A nanobody against a DUF982 domain protein

The surface covered by the binder is formed by helices and adjoining loops of a DUF982 domain-containing protein from the Sinorhizobium/Ensifer group. It combines aromatic and small aliphatic side chains with a scattering of charges. The binder is a nanobody, numbered sequentially along its chain, as is the target. All structures here are computer models, and every effect on binding is a prediction drawn from them, with nothing measured.

Target sequence: MYEIPWSKPVNINMLDGRCRTVVGPLDAMHCLQSEWPVRDGAYYGCAIRACNAALKRRKRPEDARAAFIAALREAFLTVVPMQEEGHGPRPLE

Starting nanobody: QVQLVESGGGLVQAGGSLRLSCAASRRLSSSYASAWFRQAPGKEREFVAKISGSGDKTTYGDSVKGRFTISRDNAEYLVYLQMDSLKPEDTAVYYCAAVDLSPPGYSRIPEVYWGQGTQVTVSS

Computed backbone of the complex, before any changes:
């Protein structure tokens, strides 16, 4: 099964502090299955199904990207954009 | 729109206990998941605990597992964090978060609401 790159990747601050760049539905499936903190949410399930459907050409890759971002927010993971998102960690001094 | 206000922070000696509360500006229905995060100076924001809207599923960060307990008062729509066996490493600003997970389909992105934080300082 081959990757179908999204036009814009998704940059994530994982709960362990790592920055993870997810480039498409195949990479997203690996992230959801191997790196997800909790696998019991409705959006988690939707993202798995949407990414799988996109890899099978039954769904647009960009719809899978949207489903992945919803699962990301369900897990309280932070998207790290090149521009003003404000979700990354900040010193509080 | 939901506003979250944390309370219960303060100064506590190592080994002590503290209970944080998160009050929402409106009732949080069972469709909301809630969580606590923390951020220490010079560090990235760290996941502490989360609880499902039903209250039956909880998850903890490895550094607090066994010492912290998240709970929820569904009747009053309050979220609590009981912190026991506190260590200096627990010193941080603690943030409450909530997200409405009503079943919107995968094309809809739920909005995450954040509080402004409460300071917890654990002295040695």
């Amino acid at each position: 099964m081959y990757e179908i790159p999204w036009s814009k990747p998704v940059n994530i601050n994982m709960l362990d502090g790592r920055c993870r760049t997810v480039v498409g539905p195949l990479d997203a499936m690996h992230c959801l299955q191997s790196e997800w903190p909790v696998r019991d949410g409705a959006y988690y399930g939707c993202a798995i199904r949407a990414c799988n459907a996109a890899l099978k050409r039954r769904k647009r890759p960009e719809d899978a990207r949207a489903a992945f971002i919803a699962a990301l927010r369900e897990a309280f993971l932070t998207v790290v954009p090149m521009q003003e998102e404000g979700h990354g960690p900040r010193p509080l001094e | 729109q939901v506003q979250l206000v944390e309370s219960g922070g303060g100064l506590v000696q190592a080994g002590g206990s503290l209970r944080l509360s998160c009050a929402a500006s409106r009732r949080l229905s069972s469709s909301y998941a809630s969580a606590w995060f923390r951020q220490a100076p010079g560090k990235e924001r760290e996941f502490v605990a989360k609880i499902s809207g039903s209250g039956d599923k909880t998850t903890y960060g490895d550094s607090v597992k066994g010492r912290f307990t998240i709970s929820r008062d569904n009747a009053e729509y309050l979220v609590y964090l009981q912190m026991d066996s506190l260590k200096p490493e627990d010193t941080a600003v603690y943030y409450c978060a909530a997200v409405d997970l009503s079943p919107p389909g995968y094309s809809r992105i739920p909005e995450v609401y954040w509080g402004q934080g409460t300071q917890v300082t654990v002295s040695s």

At the outset, the nanobody's Ala33, Ala35, Phe37, Ala97, Val99 and Val112 gather around Phe76 in a target loop. Its CDR3 loop also lies across the target's Tyr43 and the helical stretch from Ala67 to Glu74. Each variant carries one substitution and is compared with the incumbent, the best design up to that point.

Lys57His, in the nanobody's CDR2, is predicted to be neutral. The lysine rests against the target's Asp40, whereas the shorter, mostly uncharged histidine finds no lasting partner. The contact appears dispensable, and the starting design remains the incumbent.

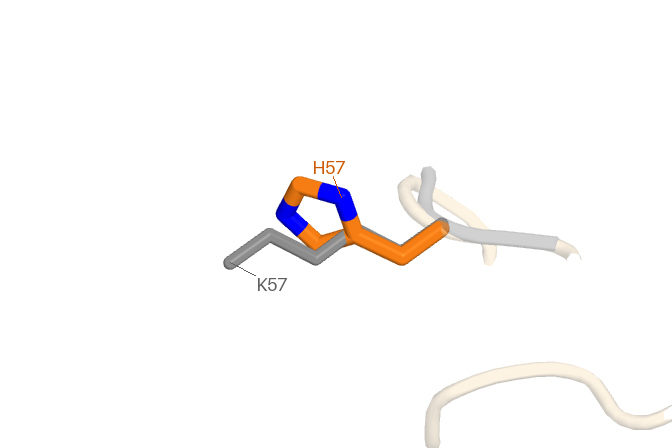
Lys57His, with the old binder overlaid on the new pose, the old side chain gray and the new one orange; target residues, blue in these close-ups, are too distant to appear here. In every panel, a dashed line is a polar contact in that particular model; the description keeps to bonds found in a majority of the models.

Pro110Ser, in CDR3, is also predicted to be neutral. The proline ring lies against the target's Tyr43 and Ala70, and serine keeps neither contact. The pose shifts: binder Ser102 gains a backbone hydrogen bond to target Arg73 and binder Trp114 meets target Leu15, but binder Val112 leaves Arg73 and binder Glu44 nears the like-charged target Asp16. Gains and losses may cancel, and proline stays.

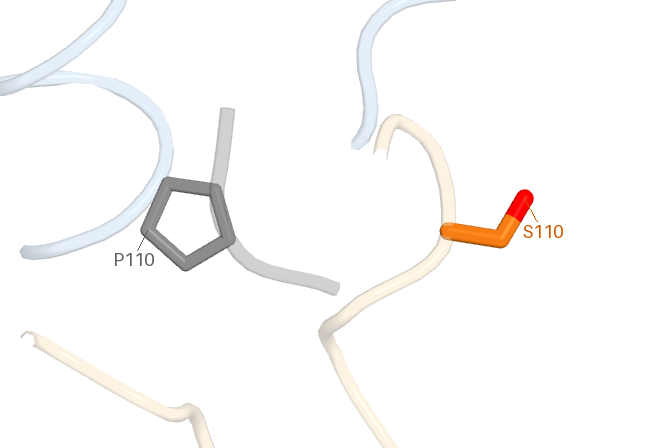
Pro110Ser, with the old binder overlaid on the new pose and no target residue near enough to show.

For Tyr106Trp, in CDR3, the prediction is no appreciable change. Tyrosine hydrogen-bonds to the target's Lys59 and lies against both it and Ala67, while tryptophan makes no consistent contact. Those interactions seem to contribute little, and the incumbent stands.

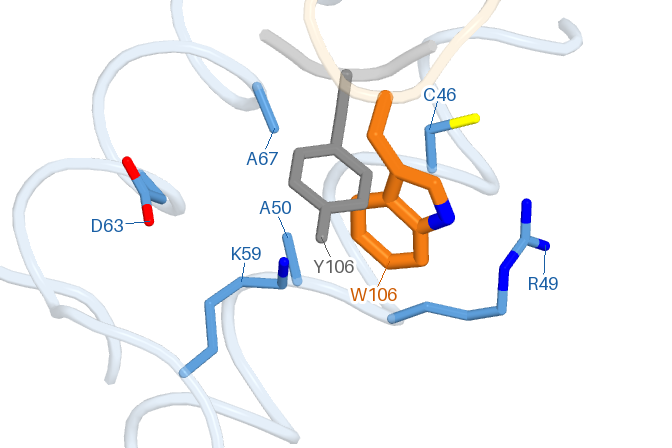
Tyr106Trp, shown with target Cys46, Arg49, Ala50, Lys59, Asp63 and Ala67.

Val112Tyr, toward the end of CDR3, is predicted to be beneficial. Valine touches the target's Arg73 and Phe76. Tyrosine keeps both, reaches Thr78 and hydrogen-bonds to the backbone of Leu77. The pose also adjusts, bringing binder Ile109 against target Ala66. A longer aromatic side chain with a polar tip plausibly suits this spot, where exposed backbone borders a nonpolar surface. This variant becomes the incumbent.

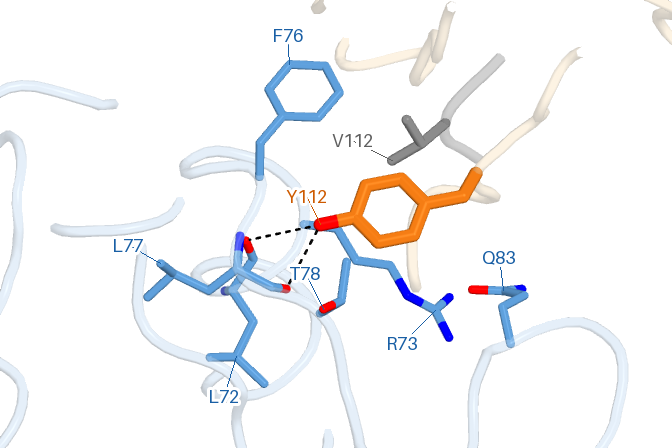
Val112Tyr, shown with target Leu72, Arg73, Phe76, Leu77, Thr78 and Gln83.

Ile109Pro, in CDR3, is predicted to be deleterious. Isoleucine sits on the target helix against Ala66, Ile69 and Arg73, and proline holds none of them. In the shifted pose, binder Pro103 and Pro104 lose their contacts with target Tyr43, and binder Pro110 exchanges its backbone hydrogen bond to target Arg73 for simple packing. New contacts with target Leu15 and Val38 apparently fail to compensate, and isoleucine is retained.

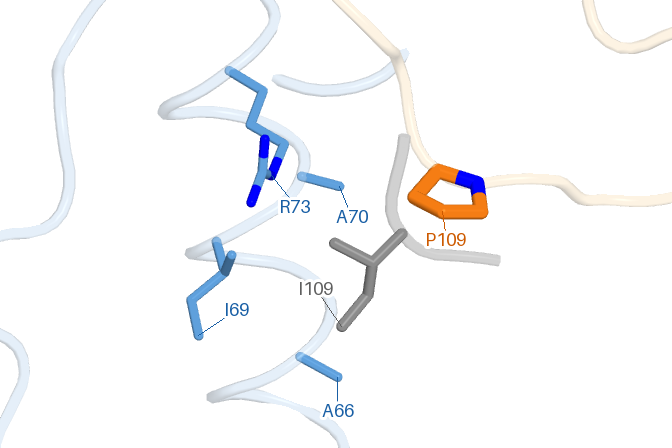
Ile109Pro, shown with target Ala66, Ile69, Ala70 and Arg73.

Val99Glu, early in CDR3, is predicted to be strongly deleterious. Valine presses against the target's Phe76, but with glutamate the complex can no longer be modelled with confidence. A likely cause is the cost of burying a carboxylate beside an aromatic ring, with the target's acidic Glu74 also nearby.

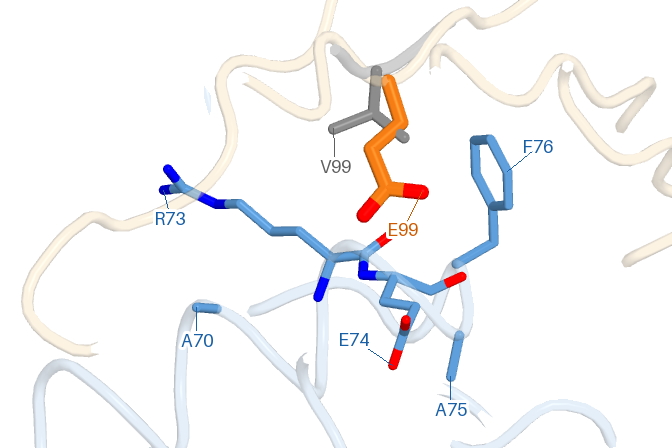
Val99Glu, overlaid on the earlier design's pose, with target Ala70, Arg73, Glu74, Ala75 and Phe76.

A large deleterious effect is predicted for Ala33Tyr, in CDR1. The alanine methyl group touches the target's Phe76, and the tyrosine variant has no reliable pose. The added ring probably claims space that Phe76 needs.

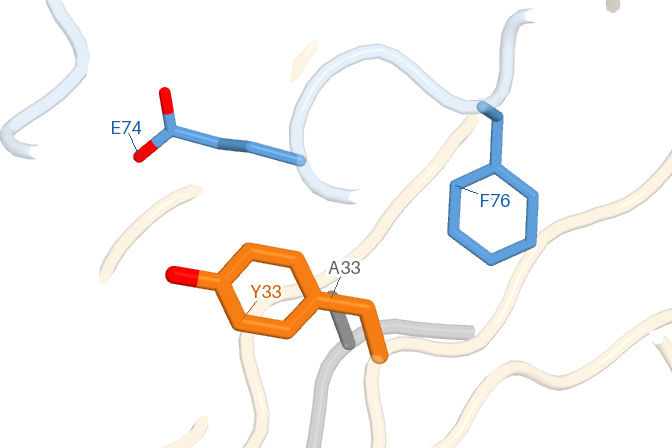
Ala33Tyr, shown with target Glu74 and Phe76.

Ile109Leu is predicted to be strongly deleterious. The isoleucine's contacts with target Ala66, Ile69 and Arg73 give way to an uncertain pose. Leucine is the same size and similarly hydrophobic, but it branches one carbon farther from the backbone. This suggests that shape matters here, although the contacts do not explain so large a penalty.

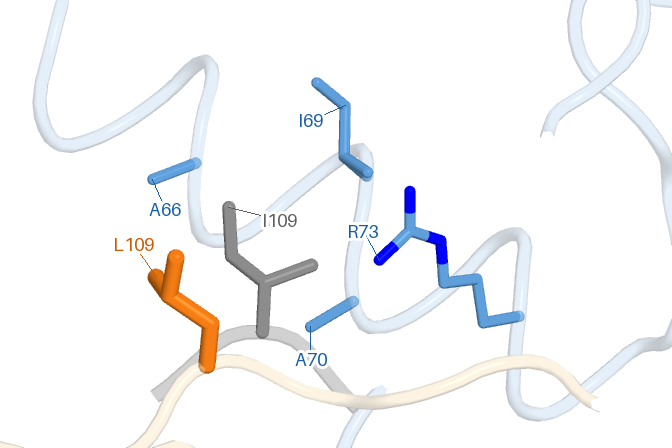
Ile109Leu, overlaid on the earlier design's pose, with target Ala66, Ile69, Ala70 and Arg73.

With Ala35Phe, in CDR1, the predicted effect is again strongly deleterious. This alanine also borders the target's Phe76, and no dependable binding arrangement emerges once it is enlarged. Aromatic rings can pack well together, but only where there is room, which seems to be lacking here.

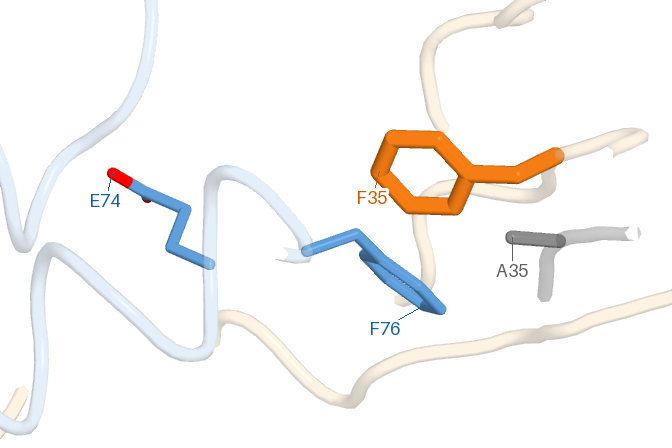
Ala35Phe, shown with target Glu74 and Phe76.

Ala33Phe is predicted to be severely deleterious. As with tyrosine, the small contact with target Phe76 is replaced by a pose that cannot be trusted. Since phenylalanine lacks the hydroxyl group, the bulk of the ring is the likelier problem in both variants.

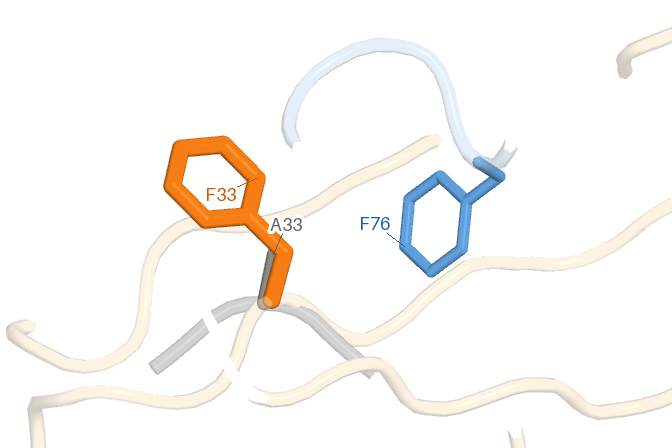
Ala33Phe, shown with target Phe76.

Leu101Gly, in CDR3, is predicted to be strongly deleterious. Leucine spans the target's Tyr43 and Glu74, and the glycine variant settles into no convincing pose. Removing the side chain presumably leaves a gap between these residues and may also loosen the loop.

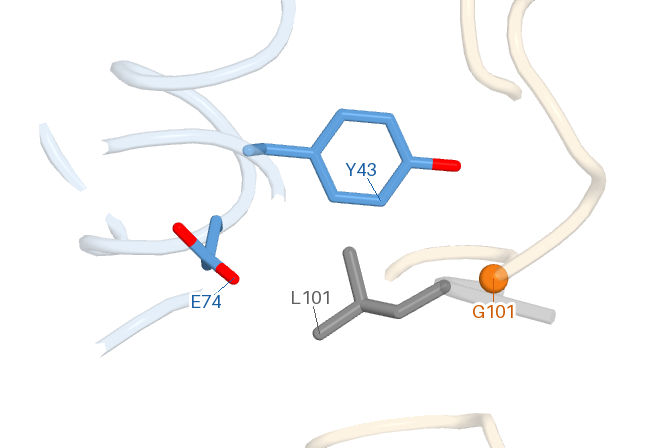
Leu101Gly, overlaid on the earlier design's pose, with target Tyr43 and Glu74.

The prediction for Ile109Asp is deleterious. Aspartate might in principle pair with the target's Arg73, but no credible pose replaces the isoleucine's packing on Ala66, Ile69 and Arg73. Taken with proline and leucine, this suggests that the helix favors isoleucine's particular nonpolar shape.

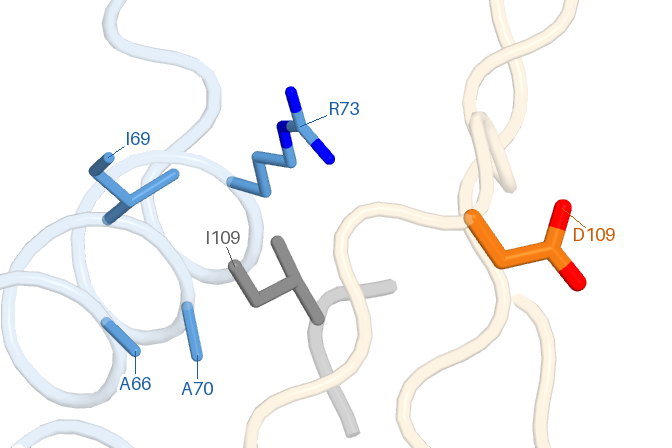
Ile109Asp, overlaid on the earlier design's pose, with target Ala66, Ile69, Ala70 and Arg73.

Pro104Tyr, in CDR3, is predicted to be deleterious. Proline fits against the target's Ala42 and Tyr43, whereas tyrosine leaves the binder's placement uncertain. The compact ring may both match this surface and hold the loop in a suitable bend.

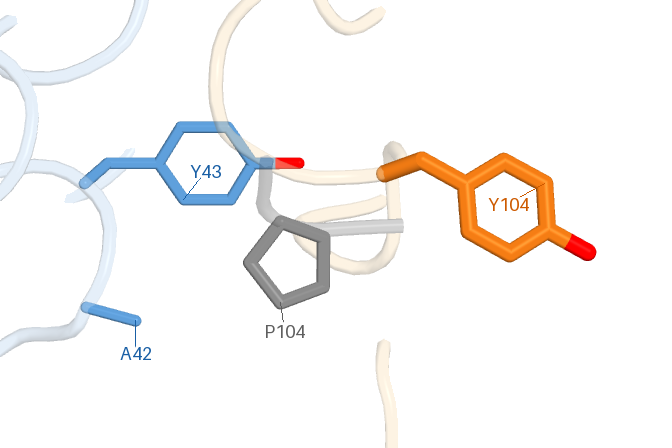
Pro104Tyr, overlaid on the earlier design's pose, with target Ala42 and Tyr43.

At the neighboring CDR3 position, Pro103Trp is predicted to be neutral. Proline takes part in a backbone hydrogen bond to the target's Tyr43, while tryptophan only grazes that residue. The position seems to tolerate bulk without profiting from it, and the Val112Tyr design remains the incumbent.

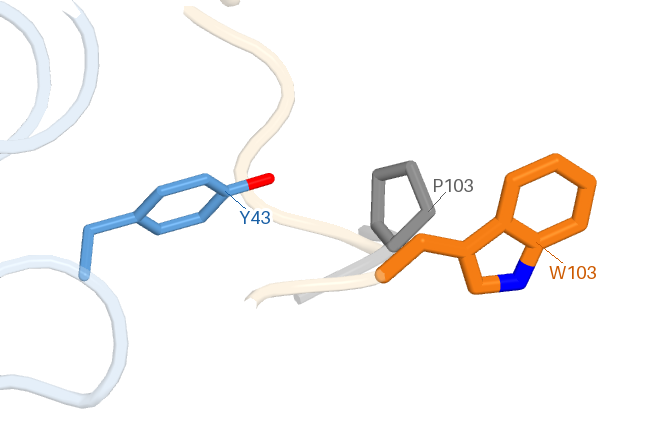
Pro103Trp, shown with target Tyr43.

Ala35Pro is predicted to be deleterious. The alanine's contact with target Phe76 again gives way to an unreliable pose. Proline is much smaller than phenylalanine, but it lacks a backbone amide hydrogen and may distort the strand that supports this contact.

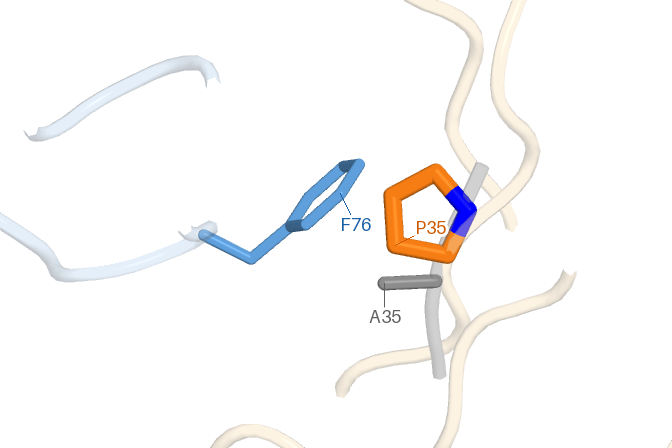
Ala35Pro, shown with target Phe76.

A beneficial effect is predicted for Pro103Asn. Asparagine preserves the backbone hydrogen bond to the target's Tyr43. Elsewhere, binder Ile109 gains contact with target Ala70, while binder Tyr112 loses its hydrogen bond to the backbone of target Leu77. A small, less constrained residue may let the loop settle better, though the contacts do not establish this. The new incumbent carries both Val112Tyr and Pro103Asn.

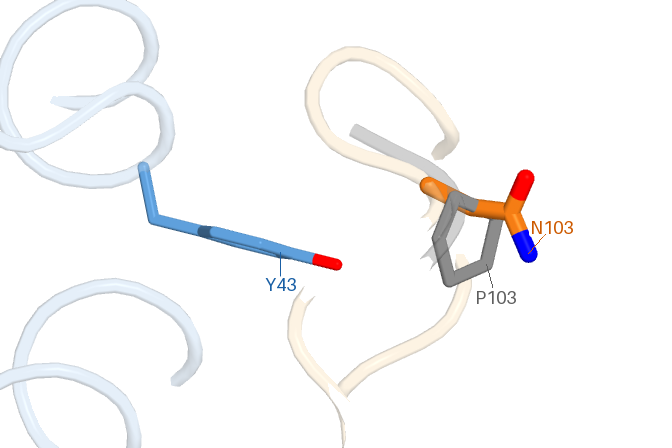
Pro103Asn, shown with target Tyr43.

Lys57Ser is predicted to be neutral. In the incumbent, the lysine forms a salt bridge with the target's Asp40. Serine makes no persistent contact, and binder Arg45 comes to touch target Leu92. As with histidine, losing Asp40 costs little, perhaps because water competes for both charges. Lysine stays.

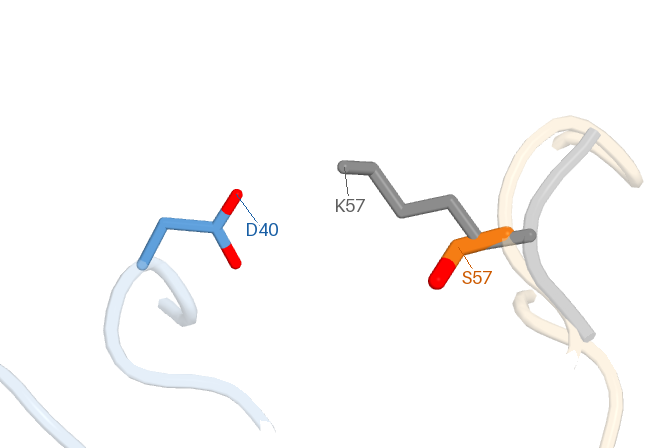
Lys57Ser, shown with target Asp40.

Ser34Met, in CDR1, is predicted to be deleterious. Both side chains make only marginal contact with the target's Phe76. Binder Tyr112 regains its hydrogen bond to the backbone of target Leu77, but binder Phe37 loses target Thr78 and binder Ile109 loses target Ala70. The effect seems indirect, possibly a disturbance of the strand bearing the two alanines, and serine is kept.

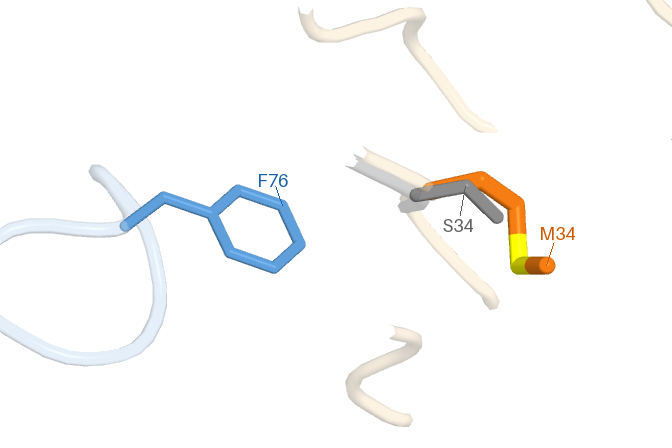
Ser34Met, shown with target Phe76.

Tyr106Ser is predicted to be beneficial. By this stage the tyrosine has no stable contact with the target, and serine has none either, so the contacts leave the gain unexplained. A small polar residue may suit this part of the loop better than an unused tyrosine or tryptophan ring. The variant becomes the incumbent.

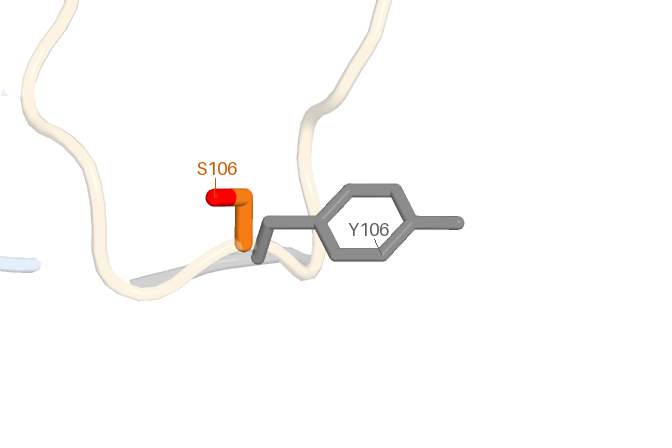
Tyr106Ser, with no target residue near enough to show.

The best design overall combines Val112Tyr, Pro103Asn and Tyr106Ser. It is predicted to bind far better than the starting nanobody, and its interface is modelled with confidence.

Final nanobody: QVQLVESGGGLVQAGGSLRLSCAASRRLSSSYASAWFRQAPGKEREFVAKISGSGDKTTYGDSVKGRFTISRDNAEYLVYLQMDSLKPEDTAVYYCAAVDLSNPGSSRIPEYYWGQGTQVTVSS

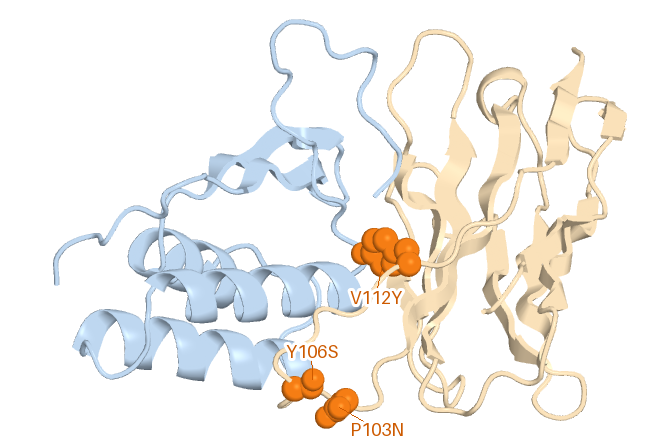
The whole final complex, with the target pale blue, the binder pale orange and the side chains that differ from the start as orange spheres.

The predictions favor a binder that makes a snug, largely nonpolar pocket for the target's Phe76. In the final design, binder Ala33, Ala35, Phe37, Lys50, Val99 and Tyr112 surround it. Positions 33 and 35 are best kept as small alanines, and position 99 as an uncharged, hydrophobic residue. Position 112 benefits from tyrosine, which in this model lies against target Arg73 and Phe76 and hydrogen-bonds to the backbone of Leu72 and Arg73.

They also favor a CDR3 that closely follows the target's Tyr43 and the helix carrying Ala66 to Glu74. That means a hydrophobic side chain such as leucine at binder position 101, proline at 104 and specifically isoleucine at 109. Asparagine at 103 and serine at 106 are preferred to aromatic rings, while positions 57 and 110 accept the substitutions tried without predicted gain or loss. The changes to avoid are rings or negative charge crowding the Phe76 pocket, proline at binder position 35, methionine at 34, and any loss of the close fit at 101, 104 and 109, even through a substitution as conservative as isoleucine to leucine.